# Shaping a minibinder against a DinB-like protein

The target is a DinB-like domain-containing protein from unclassified candidate division NC10.

Target sequence: MTTEAGRRDALLAELDEAFADLQRTYRDLSDAQKRVVMQGTWSVKDILVHIAGWHREMAAALARLARGEKPVPEGVDYKDVDAWNARWVEASRQTPVTAVERELADSFVGFRQGVGALPENRLAPGRTADKIIHEVGMDHYRHHAVQIRAWREREGL

Starting binder sequence: MSEEDARILRELLEKYERFRLEFLESGDDDDEDSRELFGLFFQNRFFPKDAEEWLQDYDASND

Modelled complex:
């Protein structure tokens, strides 16, 4: 019986599937196409930048939870998500798309490792880590995958 | 937007509302840690308000 390992494995599998689905939406776009600003939103590049940023922040949060610590460090406040996203997007303005894609893949590995290192009792439905995994991981990827597909359909790409 | 993508957005909206209600109703220590992450989980940041507009546009175009 692997009830505890079953939930962690299920979360990791869902995470992998959703991340792969996201990557398929933009993988065949040119670098130039990935830099085109979507109507009223960011470019594909900007989407990847902010996902990588949240991967890094929340991998650290998961690591703190695994050590029995509070997930948010003293003096850090995530209430203004738009400000965090804007800072990362601005900082990456001159970063090549290929480097952003690499950073996204690397940050996903780090986030995934953070999930894998959590005790099973932290992964129960509705617990803080469960919400982080869904909101920063698979649900985040699925939402942006839909966004990119819709944009491509409108633009005939 | 495809019918499959519309279904995905509806599922995400429903899950988002469930998470939001759970935060509003809870008061234990895990909820305190979650409140520090509130900006990530609440106010439509990870489920942008434009997703509701996309579903409205989809429903209208399929009338």
């Amino acid at each position: 019986m692997t009830t505890e390992a079953g939930r962690r494995d299920a979360l990791l599998a869902e995470l992998d599937e959703a991340f792969a689905d996201l990557q398929r939406t933009y993988r065949d776009l040119s670098d130039a196409q990935k830099r085109v600003v979507m109507q009223g939103t960011w470019s594909v590049k900007d989407i990847l930048v902010h996902i990588a940023g949240w991967h890094r922040e929340m991998a650290a949060a998961l690591a703190r939870l695994a050590r029995g610590e509070k997930p948010v460090p003293e003096g850090v406040d995530y209430k203004d998500v738009d400000a965090w996203n804007a800072r990362w997007v601005e900082a990456s303005r001159q970063t090549p798309v290929t480097a952003v894609e690499r950073e996204l893949a690397d940050s996903f590995v780090g986030f995934r490792q953070g999930v894998g290192a959590l005790p099973e009792n932290r992964l129960a439905p509705g617990r803080t880590a469960d919400k982080i995994i869904h909101e920063v991981g698979m649900d985040h990827y699925r939402h942006h995958a839909v966004q990119i597909r819709a944009w491509r359909e409108r633009e005939g790409l | 937007m495809s019918e499959e993508d519309a279904r995905i957005l509806r599922e995400l909206l429903e899950k988002y509302e469930r998470f939001r209600l759970e935060f509003l109703e809870s008061g234990d220590d895990d909820d305190e840690d979650s409140r520090e992450l509130f900006g990530l989980f609440f106010q439509n940041r990870f489920f942008p308000k434009d997703a509701e507009e996309w579903l409205q546009d989809y429903d209208a175009s399929n009338d």

All structures here are modelled, so every effect on binding is a prediction rather than a measurement.

## Around the third helix

The first design carries Asn44→Ile, in the loop before the binder's third helix, and predicted binding is essentially unchanged. Asparagine has no stable partner, whereas isoleucine lies against target Trp54 and His140. Binder Phe46 and Pro48 lose contacts nearby, which may cancel the gain. The starting sequence remains the baseline.

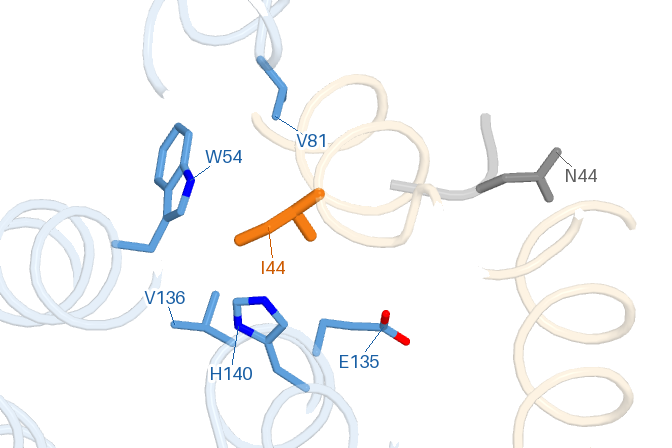
Asn44→Ile, with the old side chain in gray, the new one in orange and target residues, including Trp54 and His140, in blue. The close-ups each come from a single predicted structure, whose polar contacts are dashed; the text counts only contacts that most of the models share.

Phe47→Leu, in the third helix, leaves predicted affinity about level. Leucine reaches target His143, where phenylalanine has no lasting contact, but this brings no evident benefit and the mutation is dropped.

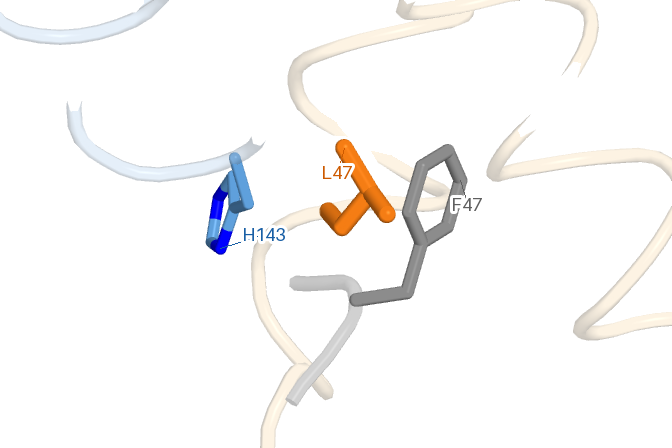
Phe47→Leu beside target His143.

## The first two helices and their connecting loop

With Asp31→Glu, Glu36→Pro and Asp63→Ala together, predicted affinity rises. Binder positions 31 and 63 lie in loops and hold no target residue before or after, while proline keeps the second helix's contact with target Val72. Binder Glu32, however, gains salt bridges to target Arg122 and Arg127 and a hydrogen bond to the Thr128 backbone. The acidic loop may now fit this basic patch better, though no single mutation can be credited. All three enter the baseline.

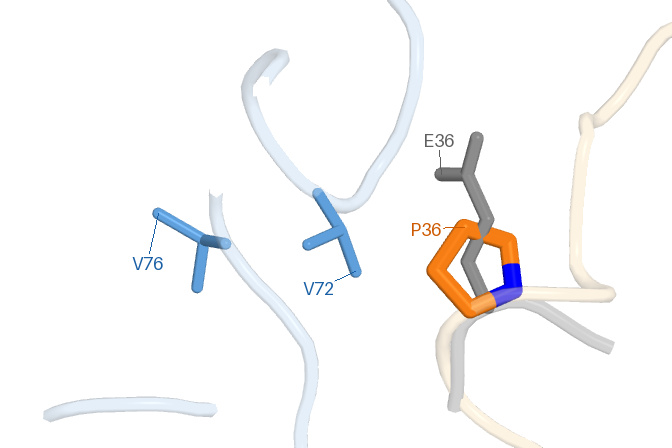
Glu36→Pro with target Val72 and Val76.

Leu9→Met, in the first helix, makes no appreciable difference to predicted binding. Methionine preserves the contact with target Val146 and extends to His143. Either nonpolar side chain appears adequate, and leucine stays.

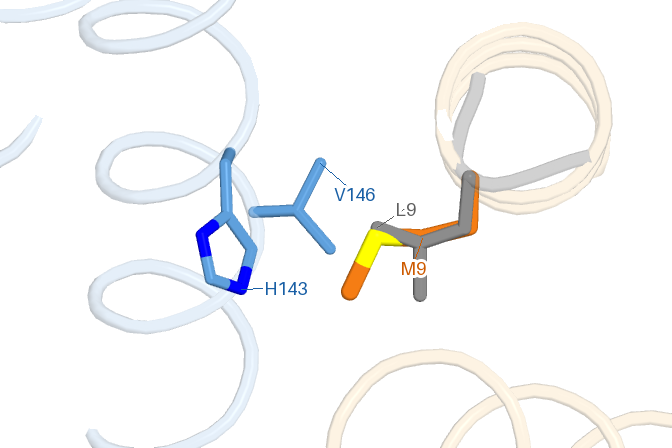
Leu9→Met near target His143 and Val146.

A design combining Lys15→Tyr, Glu32→Gln and Leu37→Asn is predicted to bind far worse. It cannot be placed reliably on the target, so only the old contacts offer clues. Binder Lys15 pairs with target Asp139, binder Glu32 with the target's arginine patch, and binder Leu37 sits among target Met58, Pro71, Val72, Tyr78 and Ile132. Removing both charges and putting an amide in a hydrophobic site could each do harm, but their shares cannot be separated.

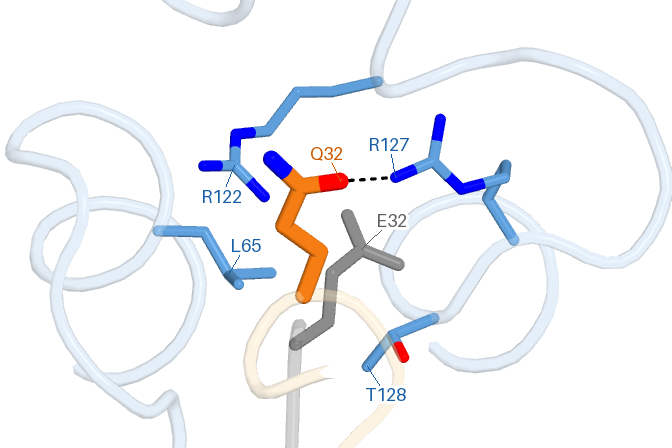
Glu32→Gln with target Leu65, Arg122, Arg127 and Thr128.

Phe41→His, in the second helix, reduces predicted binding. Phenylalanine rests against target Lys131, Ile132 and Glu135. Histidine keeps Glu135 but otherwise turns to Asp139 and His140. The more polar ring probably gives up useful hydrophobic burial against Ile132 and the stem of Lys131.

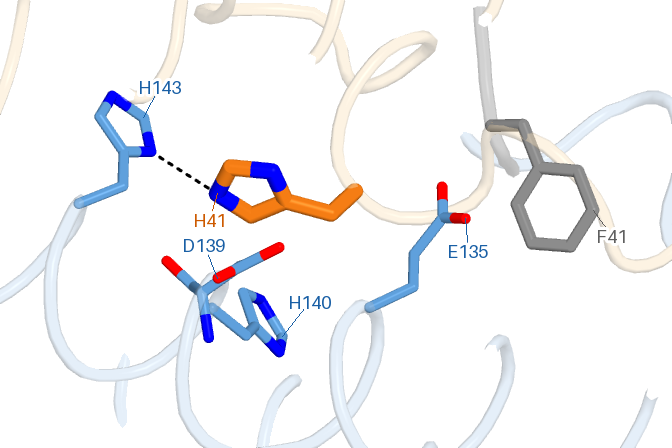
Phe41→His among target Glu135, Asp139, His140 and His143.

After Asp30→Val, in the connecting loop, predicted affinity is much the same. Aspartate only grazes target Thr128, and valine finds no regular partner. Binder Glu32 loses its salt bridges while its neighbour Glu31 engages target Arg127 and Thr128, suggesting that the loop has alternative ways to attach. The baseline keeps aspartate.

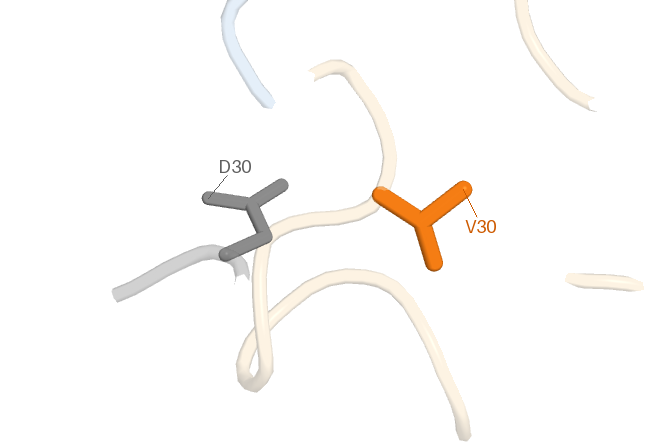
Asp30→Val, with no target residue near enough to be drawn.

With Asp5→Tyr, early in the first helix, predicted affinity falls sharply. Aspartate lies against target Val146 and forms a salt bridge with Arg149. The tyrosine design yields no trustworthy bound arrangement, so lost charge pairing and excess bulk are only plausible causes.

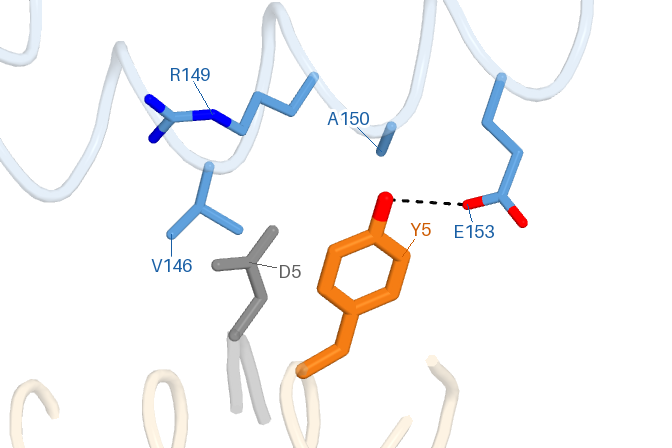
Asp5→Tyr near target Val146, Arg149, Ala150 and Glu153.

The design with Leu37→Phe, in the second helix, is predicted to bind worse. The ring meets the same hydrophobic cluster as leucine and adds target Thr128, but the binder shifts, and its Asp33 and Ser34 lose their packing against target Lys70 and Thr128, respectively. The site seems to accept a larger residue only by displacing the binder.

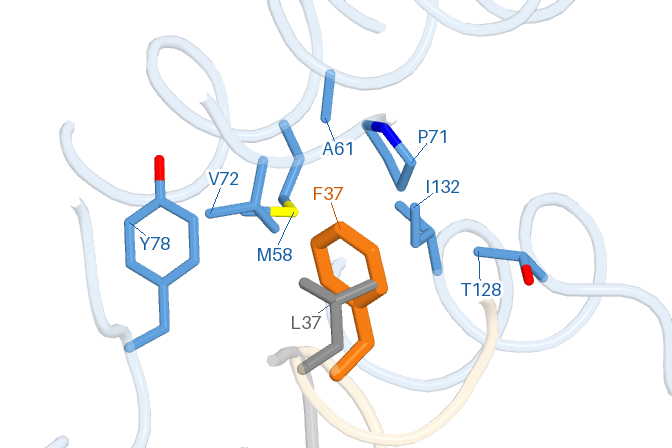
Leu37→Phe amid target Met58, Pro71, Val72, Tyr78 and Ile132.

Back in the first helix, Asp5→Ala lowers predicted affinity. Alanine cannot pair with target Arg149 and merely brushes Val146. Since both a small and a large neutral replacement fare worse, the aspartate's charge probably matters, with tyrosine's bulk perhaps adding a further penalty.

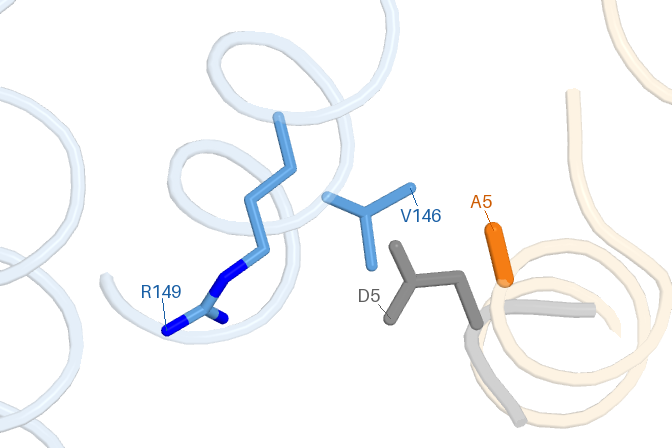
Asp5→Ala opposite target Val146 and Arg149.

Further along that helix, Lys15→Arg improves predicted binding. Arginine retains lysine's salt bridge to target Asp139, still close to the positive Arg142, and adds packing against His134. Its broad, flat guanidinium group may let it serve both partners at once. Binder Glu22 also gains a salt bridge to target Lys131, and this design becomes the baseline.

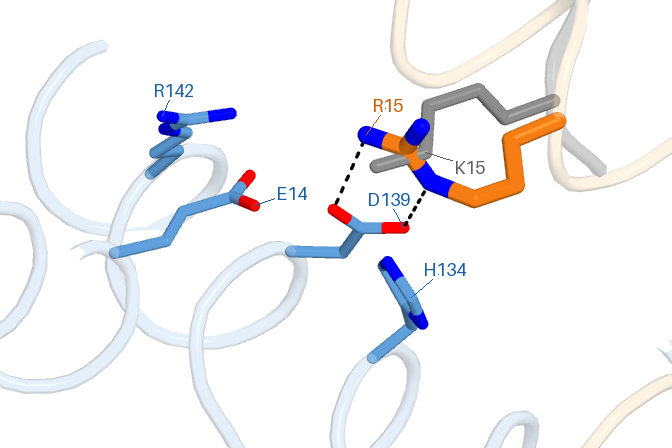
Lys15→Arg with target His134, Asp139 and Arg142.

## The third helix and the loop before it

When the binder's third helix takes Trp54→Leu, predicted affinity rises. Tryptophan presses against target Val146 and Gln147, while leucine only skims Val146 and Ala150, so local contacts do not explain the result. Removing the large ring may let other parts settle: binder Phe46 now meets target Gln39 and His143, and binder Asp33 pairs with target Lys70. The mutation is carried forward.

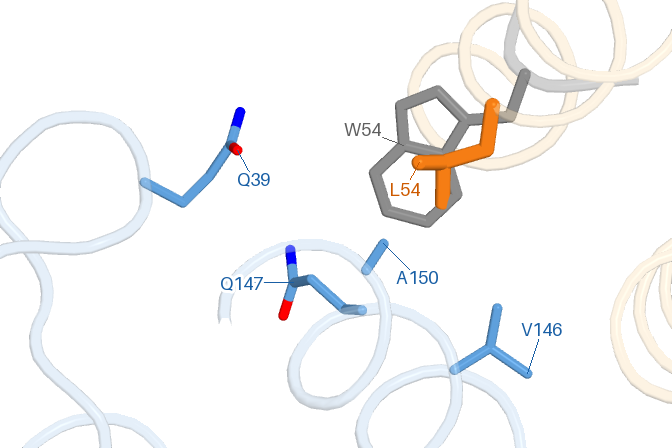
Binder Trp54→Leu near target Gln39, Val146, Gln147 and Ala150.

Asn44→Ile recurs on this baseline, and predicted binding is reduced. Asparagine lightly touches target Val81, whereas isoleucine sits against target Trp54, Glu135 and His140. As before, binder Phe46 loses packing, this time with target Gln39. A mutation that is neutral in one background can be costly in another, perhaps because it disturbs a more useful arrangement.

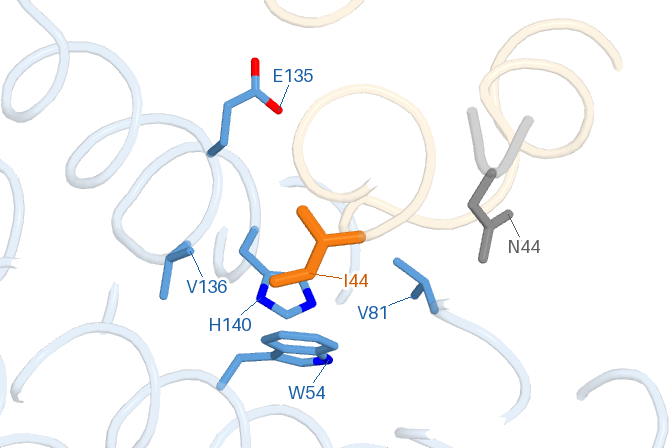
Asn44→Ile with target Trp54, Val81, Glu135 and His140.

## Where the first and third helices meet the target

Phe19→Leu, in the first helix, gives a design predicted to bind worse. The aromatic ring spans target Lys131, His134 and Glu135, while leucine hardly reaches Glu135. Hydrophobic character alone seems insufficient without the ring's breadth.

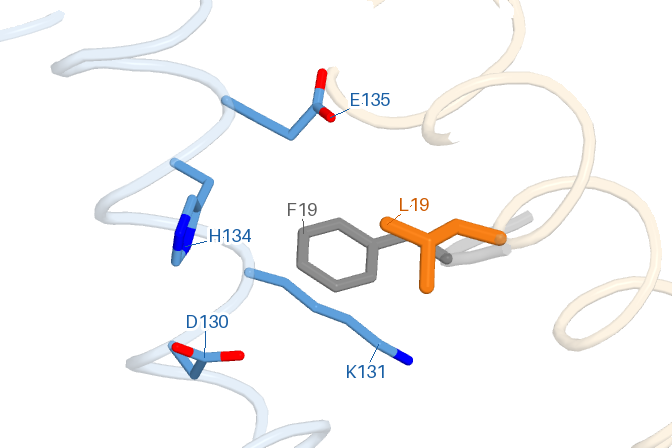
Phe19→Leu facing target Lys131, His134 and Glu135.

With Leu54→Met in the third helix, predicted binding is effectively unchanged. Methionine restores the packing that tryptophan makes with target Val146 and Gln147. These contacts therefore seem to matter little, and tryptophan's drawback may be its bulk. Leucine remains in the baseline.

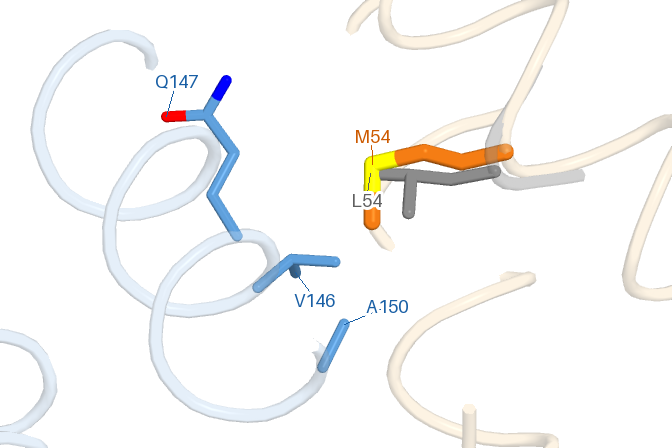
Leu54→Met beside target Val146, Gln147 and Ala150.

Ile8→Arg, in the first helix, makes predicted affinity fall. Isoleucine nestles against target Arg142 and Val146. Arginine loses that packing and brings its positive charge near Arg142, so repulsion probably compounds the loss.

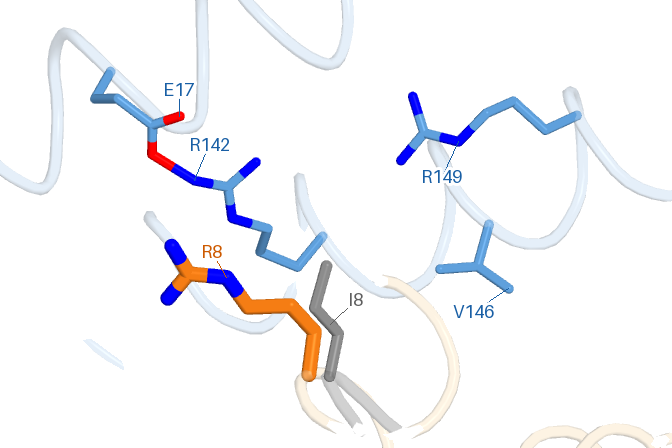
Ile8→Arg near target Arg142, Val146 and Arg149.

In the same helix, Arg15→Met reduces predicted binding. Methionine still lies against target His134 but cannot form the salt bridge to Asp139, and the pairing of binder Glu22 with target Lys131 also disappears. The position appears to need charge as well as reach.

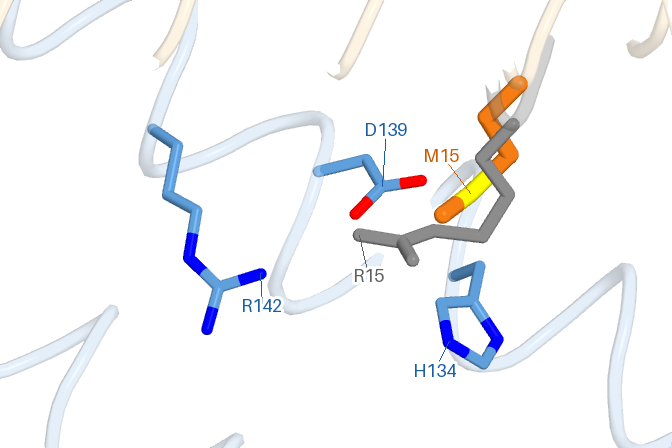
Arg15→Met with target His134, Asp139 and Arg142.

## The whole interface

The best design carries Lys15→Arg, Asp31→Glu, Glu36→Pro, Trp54→Leu and Asp63→Ala, and is predicted to bind far better than the starting binder.

Final binder sequence: MSEEDARILRELLERYERFRLEFLESGDDDEEDSRPLFGLFFQNRFFPKDAEELLQDYDASNA

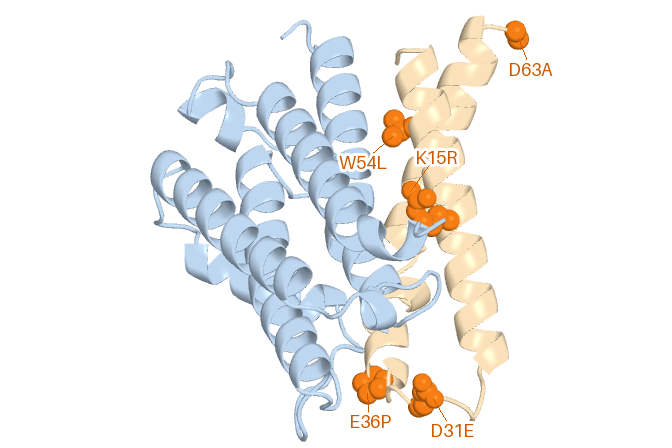
The final complex, with the target in pale blue, the binder in pale orange and the side chains that differ from the start as orange spheres.

Along the binder's first helix, the predictions favor complementary charges interspersed with nonpolar packing. Binder Asp5 pairs with target Arg149, and binder Arg15 with target Asp139. Position 8 suits a nonpolar residue such as isoleucine against target Arg142 and Val146, and position 19 an aromatic ring across target Lys131, His134 and Glu135.

In the second helix, they favor hydrophobic residues of matching size: leucine at 37 in the target's cluster around Met58 and Tyr78, and phenylalanine at 41 over target Ile132. An acidic connecting loop suits target Arg122 and Arg127, although its exact pairings can vary. At binder position 54, leucine or methionine appears preferable to tryptophan.

The predictions argue against neutralizing binder position 5 or 15, placing a positive charge at 8, shrinking 19, enlarging 37 or making 41 more polar. Extra packing at 9, 44 or 47 brings no predicted gain, so a new contact is best judged together with what happens across the rest of the interface.